A nanobody against the Escherichia coli toxin CbtA

The starting design was a nanobody (VHH) modelled with its CDR2 and CDR3 loops against a mostly helical face of CbtA, a cytoskeleton-binding toxin.

Target sequence: MKTLPVLPGQAASSRPSPVEIWQILLSRLLDQHYGLTLNDTPFADERVIEQHIEAGISLCDAVNFLVEKYALVRTDQPGFSACTRSQLINSIDILRARRATGLMTRDNYRTVNNITLGKYPEAK

Starting design: QLQLVESGGGLVQAGGSMRLSCAASGSFSSKASGWHRQAPGKQRELVAAILAGFTNYDDSVKGRFTISRDNTKNTVYLQMNSLKVEDTAVYYCARYSYSDPENTYWGQGTQVTVSS

Structure prediction before any mutation:
């Protein structure tokens, strides 16, 4: 069975799976804010991503748990005192990542929103 | 309303073991769970946290304490082995939202006392 590589920051198929949505957004967030890739984290394993989605965990909480656990430092903050700024990502960072990755299409925006907020993917 | 009730604390000899439990009534809006402790005259500090099987431990307890979660019982556990007098504290369980700290919930606390 062949698998296609997951491309960071690039929109997947016209109807990406919940796992693909997480892969694309995590890759963007980790790279943009911490200079990391998925392979630098346990989220390289798709089963880990599936477990988070099934547990109803928001994308923000998933990233911020890693930030706290590994004492990650943001690399994208401008050049005055970093010690007065939180190292966590926030809802604005999530919104920007959703826009930057091209996932917020008319066909996908509800699914992307629900998955990133940790809501059950099936409701209708 | 989420309510957190700790149990399992008490007195134990140094080198001993103890298991704390934290049962939640109601649904979990925040999915990260943890244990903190506060010794007399000190600030409350993180002991262990868990999210979807990922764990984060304070260095002082790493290898001795294990956090785990039973979703079917809405209960989080802290197994404490090789206890030291320095582990004496009130232990609080918590449920977190990292993006919204106002959605952090605390239990009432359970005393753990380690005697030499």
């Amino acid at each position: 069975m062949k698998t296609l590589p997951v491309l960071p920051g690039q929109a997947a198929s016209s109807r990406p799976s919940p796992v693909e949505i997480w892969q694309i957004l995590l890759s963007r967030l980790l790279d943009q804010h911490y200079g990391l890739t998925l392979n630098d984290t346990p989220f390289a394993d798709e089963r880990v991503i599936e477990q988070h989605i099934e547990a109803g965990i928001s994308l923000c909480d998933a990233v911020n748990f890693l930030v706290e656990k590994y004492a990650l430092v943001r690399t994208d903050q401008p050049g005055f005192s970093a010690c007065t700024r939180s190292q966590l990502i926030n809802s604005i960072d999530i919104l920007r990542a959703r826009r930057a990755t091209g996932l917020m299409t008319r066909d996908n925006y509800r699914t992307v929103n629900n998955i990133t907020l940790g809501k059950y993917p099936e409701a209708k | 309303q989420l309510q957190l009730v700790e149990s399992g604390g008490g007195l134990v000899q140094a080198g001993g073991s103890m298991r704390l439990s934290c049962a939640a009534s109601g649904s979990f809006s925040s999915k990260a769970s943890g244990w903190h402790r506060q010794a007399p005259g000190k600030q409350r500090e993180l002991v262990a946290a868990i999210l979807a099987g990922f764990t984060n431990y304070d260095d002082s307890v790493k290898g001795r304490f294990t956090i785990s979660r039973d979703n079917t019982k809405n209960t989080v556990y802290l197994q404490m082995n090789s206890l030291k007098v320095e582990d004496t504290a009130v232990y609080y369980c918590a449920r977190y939202s990292y993006s919204d700290p106002e959605n952090t919930y605390w239990g009432q606390g359970t005393q753990v006392t380690v005697s030499s």

Numbering is sequential along each chain and follows no antibody scheme. In CDR2, F54 lay against target P42, F43, V48, H52 and F65, with A49 and L51 also covering F65, while T55 and N56 met target K69. In CDR3, Y98 rested on target N64, F65 and E68 and made a backbone hydrogen bond to D61. All structures and outcomes here came from a prediction model's assessment of the interface, not from measurement.

The first candidate combined F54→T, N56→Y and S99→I, and came out far behind the start in the prediction. The model could no longer place the binder reliably. Threonine is too small to span the largely hydrophobic patch that F54 had covered, a plausible cause, although the other swaps may have contributed.

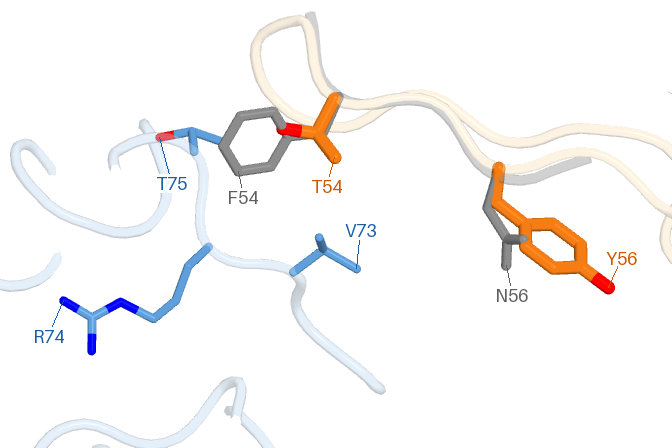
F54→T and N56→Y near target V73, R74 and T75, with the old binder overlaid on the new pose, old side chains gray, new ones orange and target residues blue. Dashes in these pictures mark polar contacts in a single prediction; the text goes by what most predictions agree on, which may be fewer bonds.

With K31→Y, N56→D and S97→T, the next candidate was strongly disfavored by the calculation. Binder N56 had leaned on target K69, S97 had grazed target D61, and K31 had lacked a steady partner. The new pose was too uncertain to show which swap was responsible.

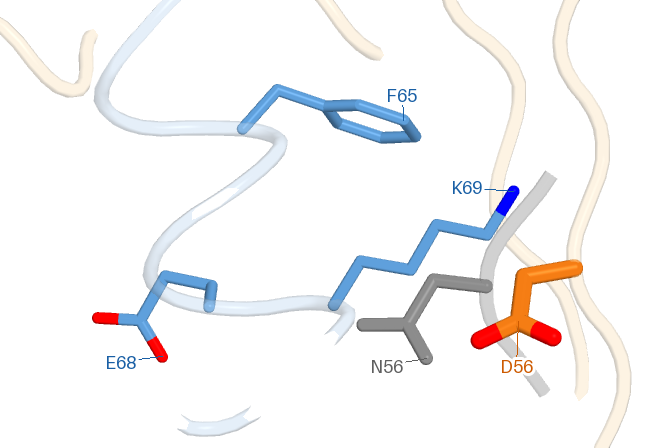
N56→D beside target F65, E68 and K69.

Pairing N56→H with E102→S probably put the design behind. Histidine kept the contact with target K69, and position 102 had no steady contact in either form. CDR1 gained contacts around target A55 and G56, but binder F54 left target P42, F43 and F65, a loss that may have outweighed the gain.

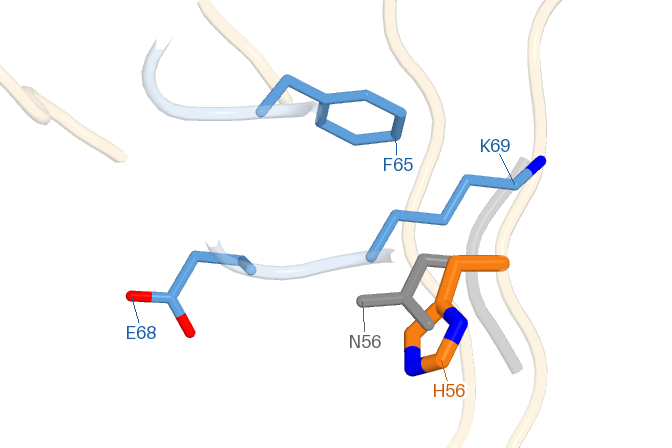
N56→H beside target F65, E68 and K69.

A candidate carrying A32→I, N56→D and S97→T came out far ahead and became the running best. Isoleucine reached target D61 and F65, which alanine had not. Binder D56 lay against target F65 and K69, its negative charge suiting the lysine, and T97 settled against target D61. The latter two swaps had already appeared alongside K31→Y, so the added hydrophobic bulk at 32 is an attractive explanation, but the absence of that tyrosine could also have mattered.

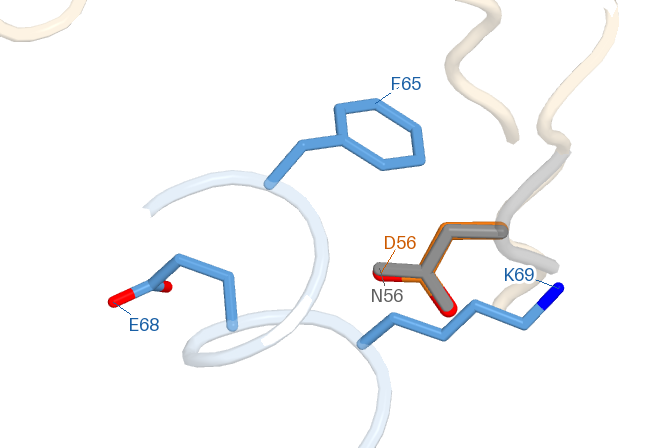
N56→D with target F65, E68 and K69.

On this background, I50→W, L51→F and D56→E were heavily disfavored. Binder L51 had fitted against target I57 and F65, and both I50 and D56 had bordered that same ring. Every swap enlarged a side chain, so crowding may explain why no dependable pose emerged.

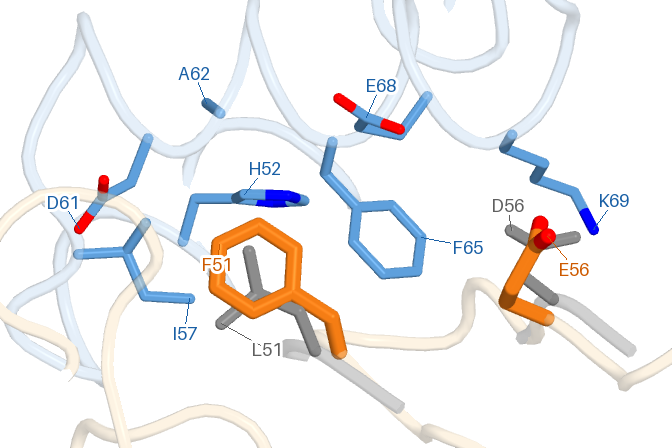
L51→F and D56→E among target H52, I57, D61, A62, F65, E68 and K69.

The single swap G53→P was slightly favored and was carried forward. Glycine had made no steady contact and proline only brushed target A55, so any benefit may have come from stiffening the loop. The binder shifted, and its S30 and K31 gained hydrogen bonds to target D61, the latter through backbone, while I32 reached target N64. Binder F54 gave up target P42 and F43 and now sat against Q51, H52, I57 and F65.

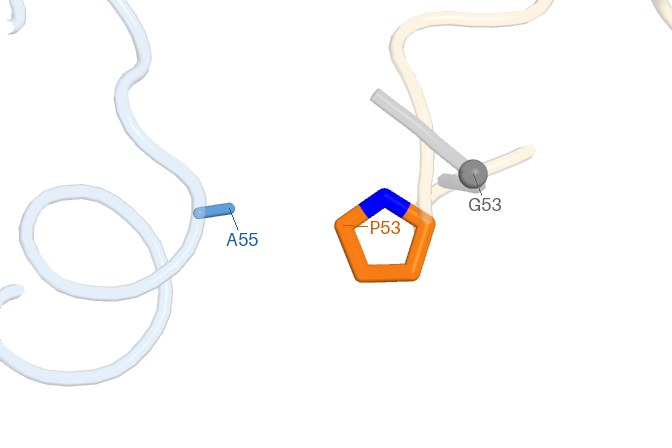
G53→P near target A55, with the old binder overlaid on the new pose.

F54→L came out behind the new running best. Leucine found target P42 and F43 and kept H52 and F65, but the binder moved, and its residues 30 to 32 lost their hold on target D61. Hydrophobicity alone therefore seemed insufficient at 54, where a broad, flat ring may fit better among the target's aromatic residues.

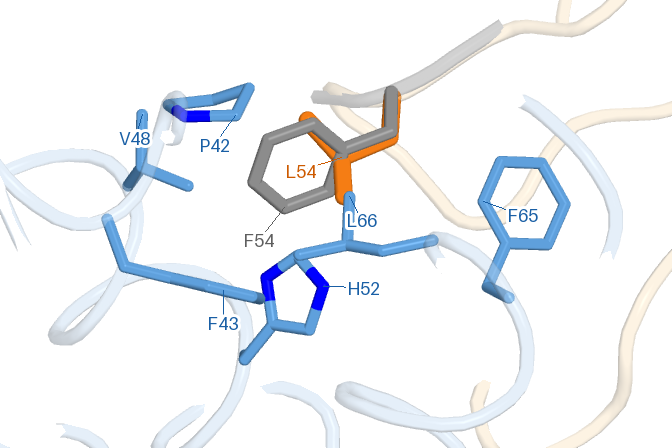
F54→L among target P42, F43, V48, H52, F65 and L66, with the binders overlaid.

The calculation strongly disfavored T104→F. Threonine had only skimmed target L88, and phenylalanine found no steady partner. In the altered pose, CDR1 lost its hydrogen bonds to target D61, and binder K31 approached the like charge of target K124. The cost thus appeared to be indirect.

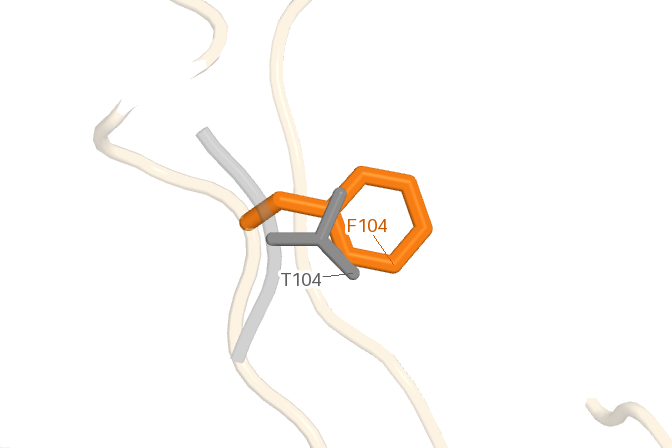
T104→F with the binders overlaid and no target residue near enough to draw.

Together, K31→R, I32→H and Y96→R fell far behind in the prediction. Binder R31 hydrogen-bonded to the backbone of target A55 and G56, while H32 formed a hydrogen bond and R96 a salt bridge with target E68. However, position 32 no longer touched target D61 or N64, and binder S30 lost its bond to D61. New polar pairs must repay the cost of shedding water, and these may not have made up for the lost contacts.

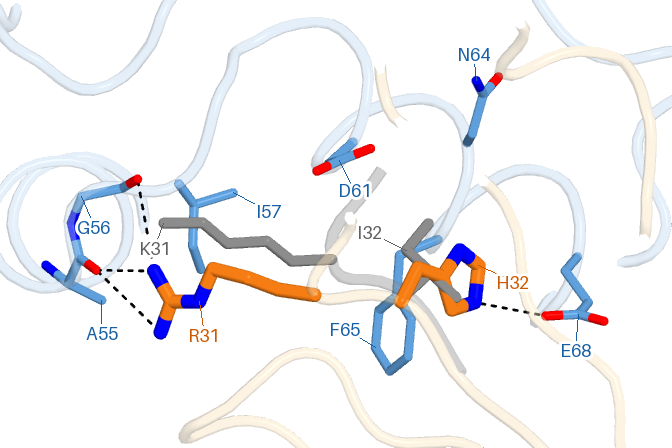
I32→H and K31→R near target A55, G56, I57, D61, N64, F65 and E68.

S30→H was disfavored as a single swap. Serine had hydrogen-bonded to target D61, whereas histidine made no lasting contact, and the binder moved so that K31 lost its backbone bond to D61 too. The bulkier ring probably could not take the place of the small hydroxyl group.

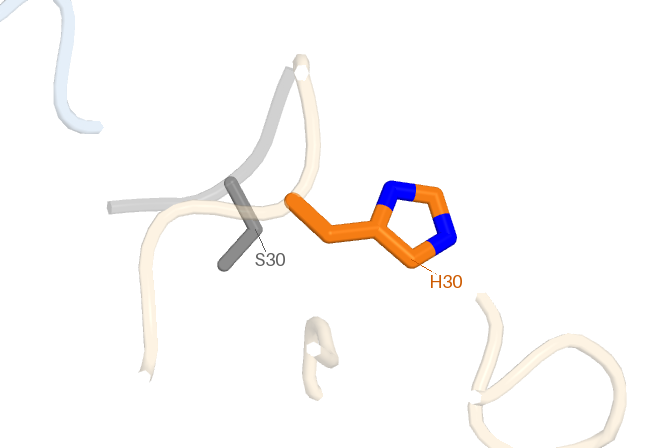
S30→H with the binders overlaid and no target residue within drawing range.

The candidate with F54→I and N103→W came out far behind. It replaced the CDR2 ring with a branched chain and removed an asparagine that had hydrogen-bonded to target S86. Either loss could have mattered, and the model offered no trustworthy arrangement to tell them apart.

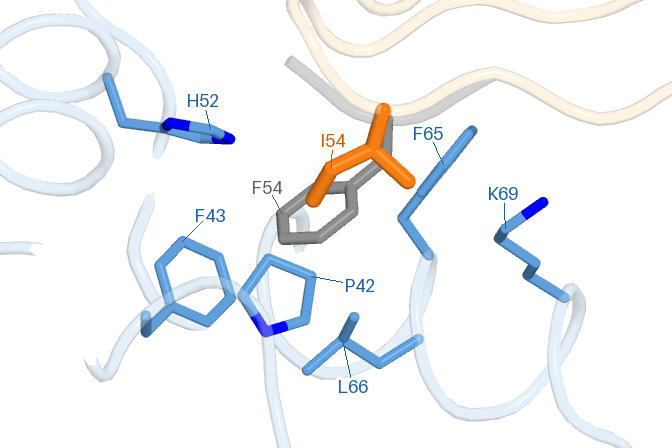
F54→I near target P42, F43, H52, F65, L66 and K69, with the binders overlaid.

Combining I32→A, D56→H and Y98→F was also strongly disfavored, and left the binder's position unresolved. The swaps removed the bulk against target D61, N64 and F65, the negative charge beside target K69, and the tyrosine that had hydrogen-bonded to target S58. This was consistent with a role for I32, without isolating it.

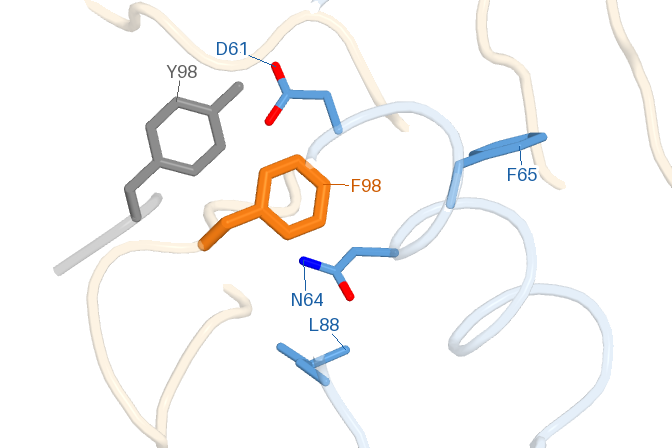
Y98→F near target D61, N64, F65 and L88, with the binders overlaid.

S30→K with K31→R left the design far behind the running best. Both positions lost their hydrogen bonds to target D61. In the shifted pose, K30 formed a salt bridge with target E122 and R31 had no steady partner, suggesting that the distant charge pair was a poor substitute.

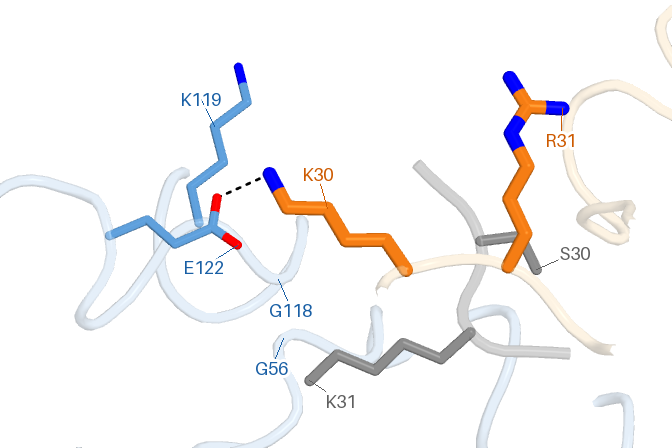
S30→K and K31→R near target G56, G118, K119 and E122, with the binders overlaid.

The prediction placed K31→Y with Y98→F far behind. The old residues had hydrogen-bonded to target D61 and S58, respectively, and the new ones could not be located with confidence. Each swap had appeared in an earlier disfavored combination, but neither was tested alone.

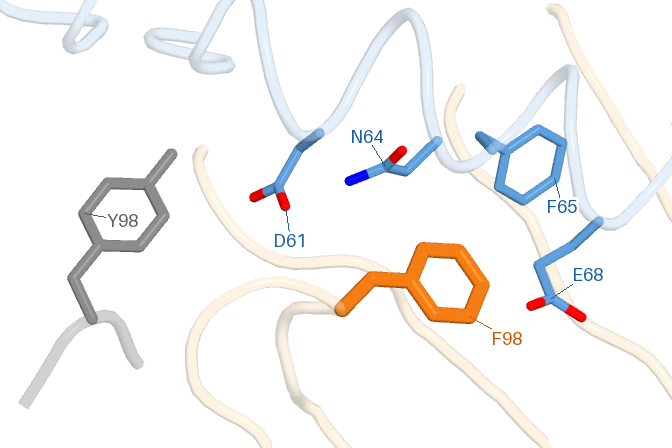
Y98→F near target D61, N64, F65 and E68, with the binders overlaid.

When K31→Y was paired with F54→E, the candidate was again heavily disfavored and had no reliable pose. Glutamate put a charge where the ring had covered target H52, I57 and F65, which would probably be costly to bury. The tyrosine at 31 may have added to the penalty.

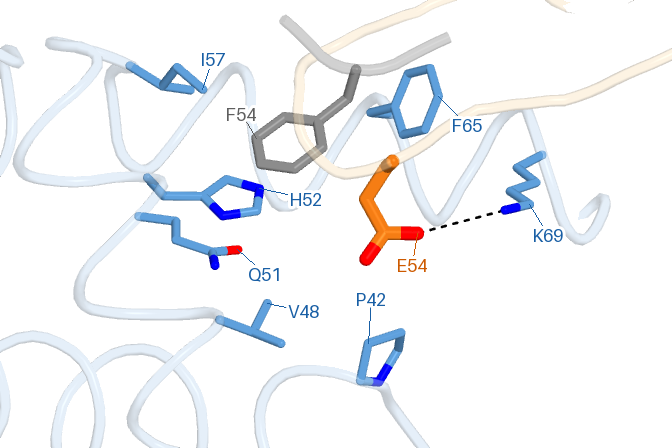
F54→E near target P42, V48, Q51, H52, I57, F65 and K69.

A52→G with Y96→W came out slightly ahead and became the running best. Glycine, like alanine, only grazed target I57, and tryptophan gave up the tyrosine's contacts with target E68 and L88, so the swapped residues' contacts did not explain the gain. It may have come from a change of pose, in which CDR1 lost its hydrogen bonds to target D61, K31 settled on target G56 and I57, and P53 met target Q51.

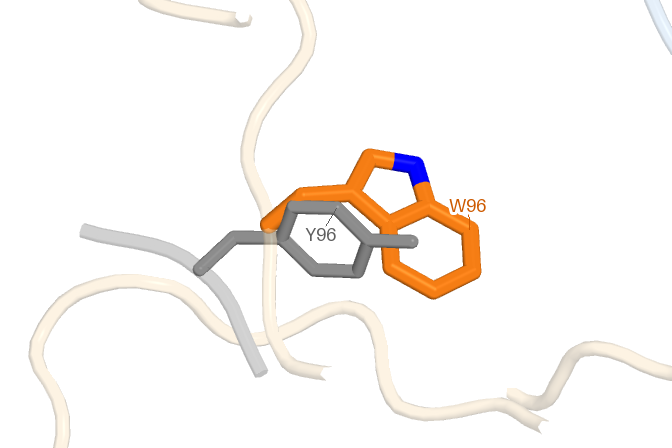
Y96→W with the binders overlaid and no target residue close enough to show.

T55→F came out about level with the running best and was not kept. Both residues made a backbone hydrogen bond to target K69, which probably explains why the side chain mattered little.

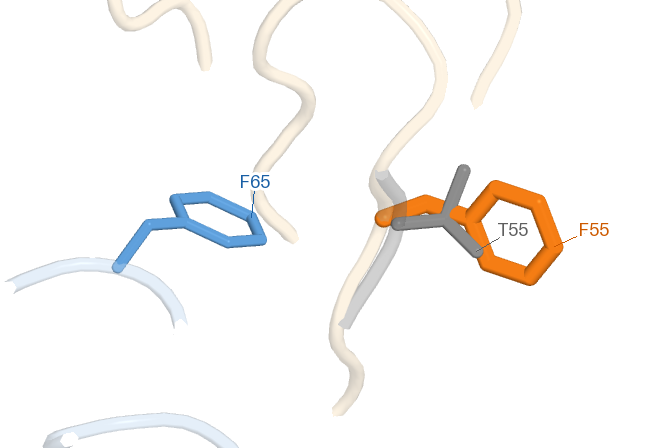
T55→F beside target F65.

The best design overall carried A32→I, A52→G, G53→P, N56→D, Y96→W and S97→T. It came out far ahead of the start, with a confidently predicted interface.

Final design: QLQLVESGGGLVQAGGSMRLSCAASGSFSSKISGWHRQAPGKQRELVAAILGPFTDYDDSVKGRFTISRDNTKNTVYLQMNSLKVEDTAVYYCARWTYSDPENTYWGQGTQVTVSS

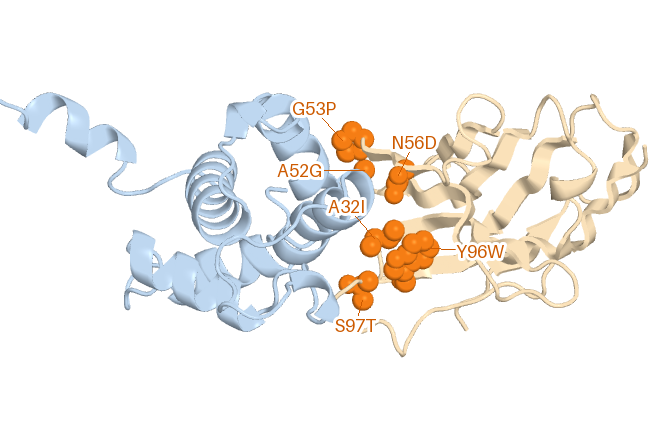
The final complex, with the target pale blue, the binder pale orange and side chains that differ from the start as orange spheres.

Taken together, the predictions favored a binder that surrounded target F65 with nonpolar side chains: isoleucine at 32, alanine at 49, leucine at 51 and the rings of F54 and Y98. Phenylalanine at 54 also covered target P42, F43, V48, H52 and L66, and proline at 53 was mildly favored beside it. Polar contacts framed this core, with binder T97 and Y98 hydrogen-bonding to target D61, and aspartate at 56 and a backbone bond at 55 engaging target K69.

The calculations argued against replacing F54 with a smaller or charged residue, and against histidine at 30 or phenylalanine at 104. Less certainly, since these swaps came only in combinations, they also argued against replacing K31 or Y98 and against enlarging several CDR2 residues at once. Added salt bridges were no assurance of better predicted binding, and the favored designs all kept a close hydrophobic fit around target F65.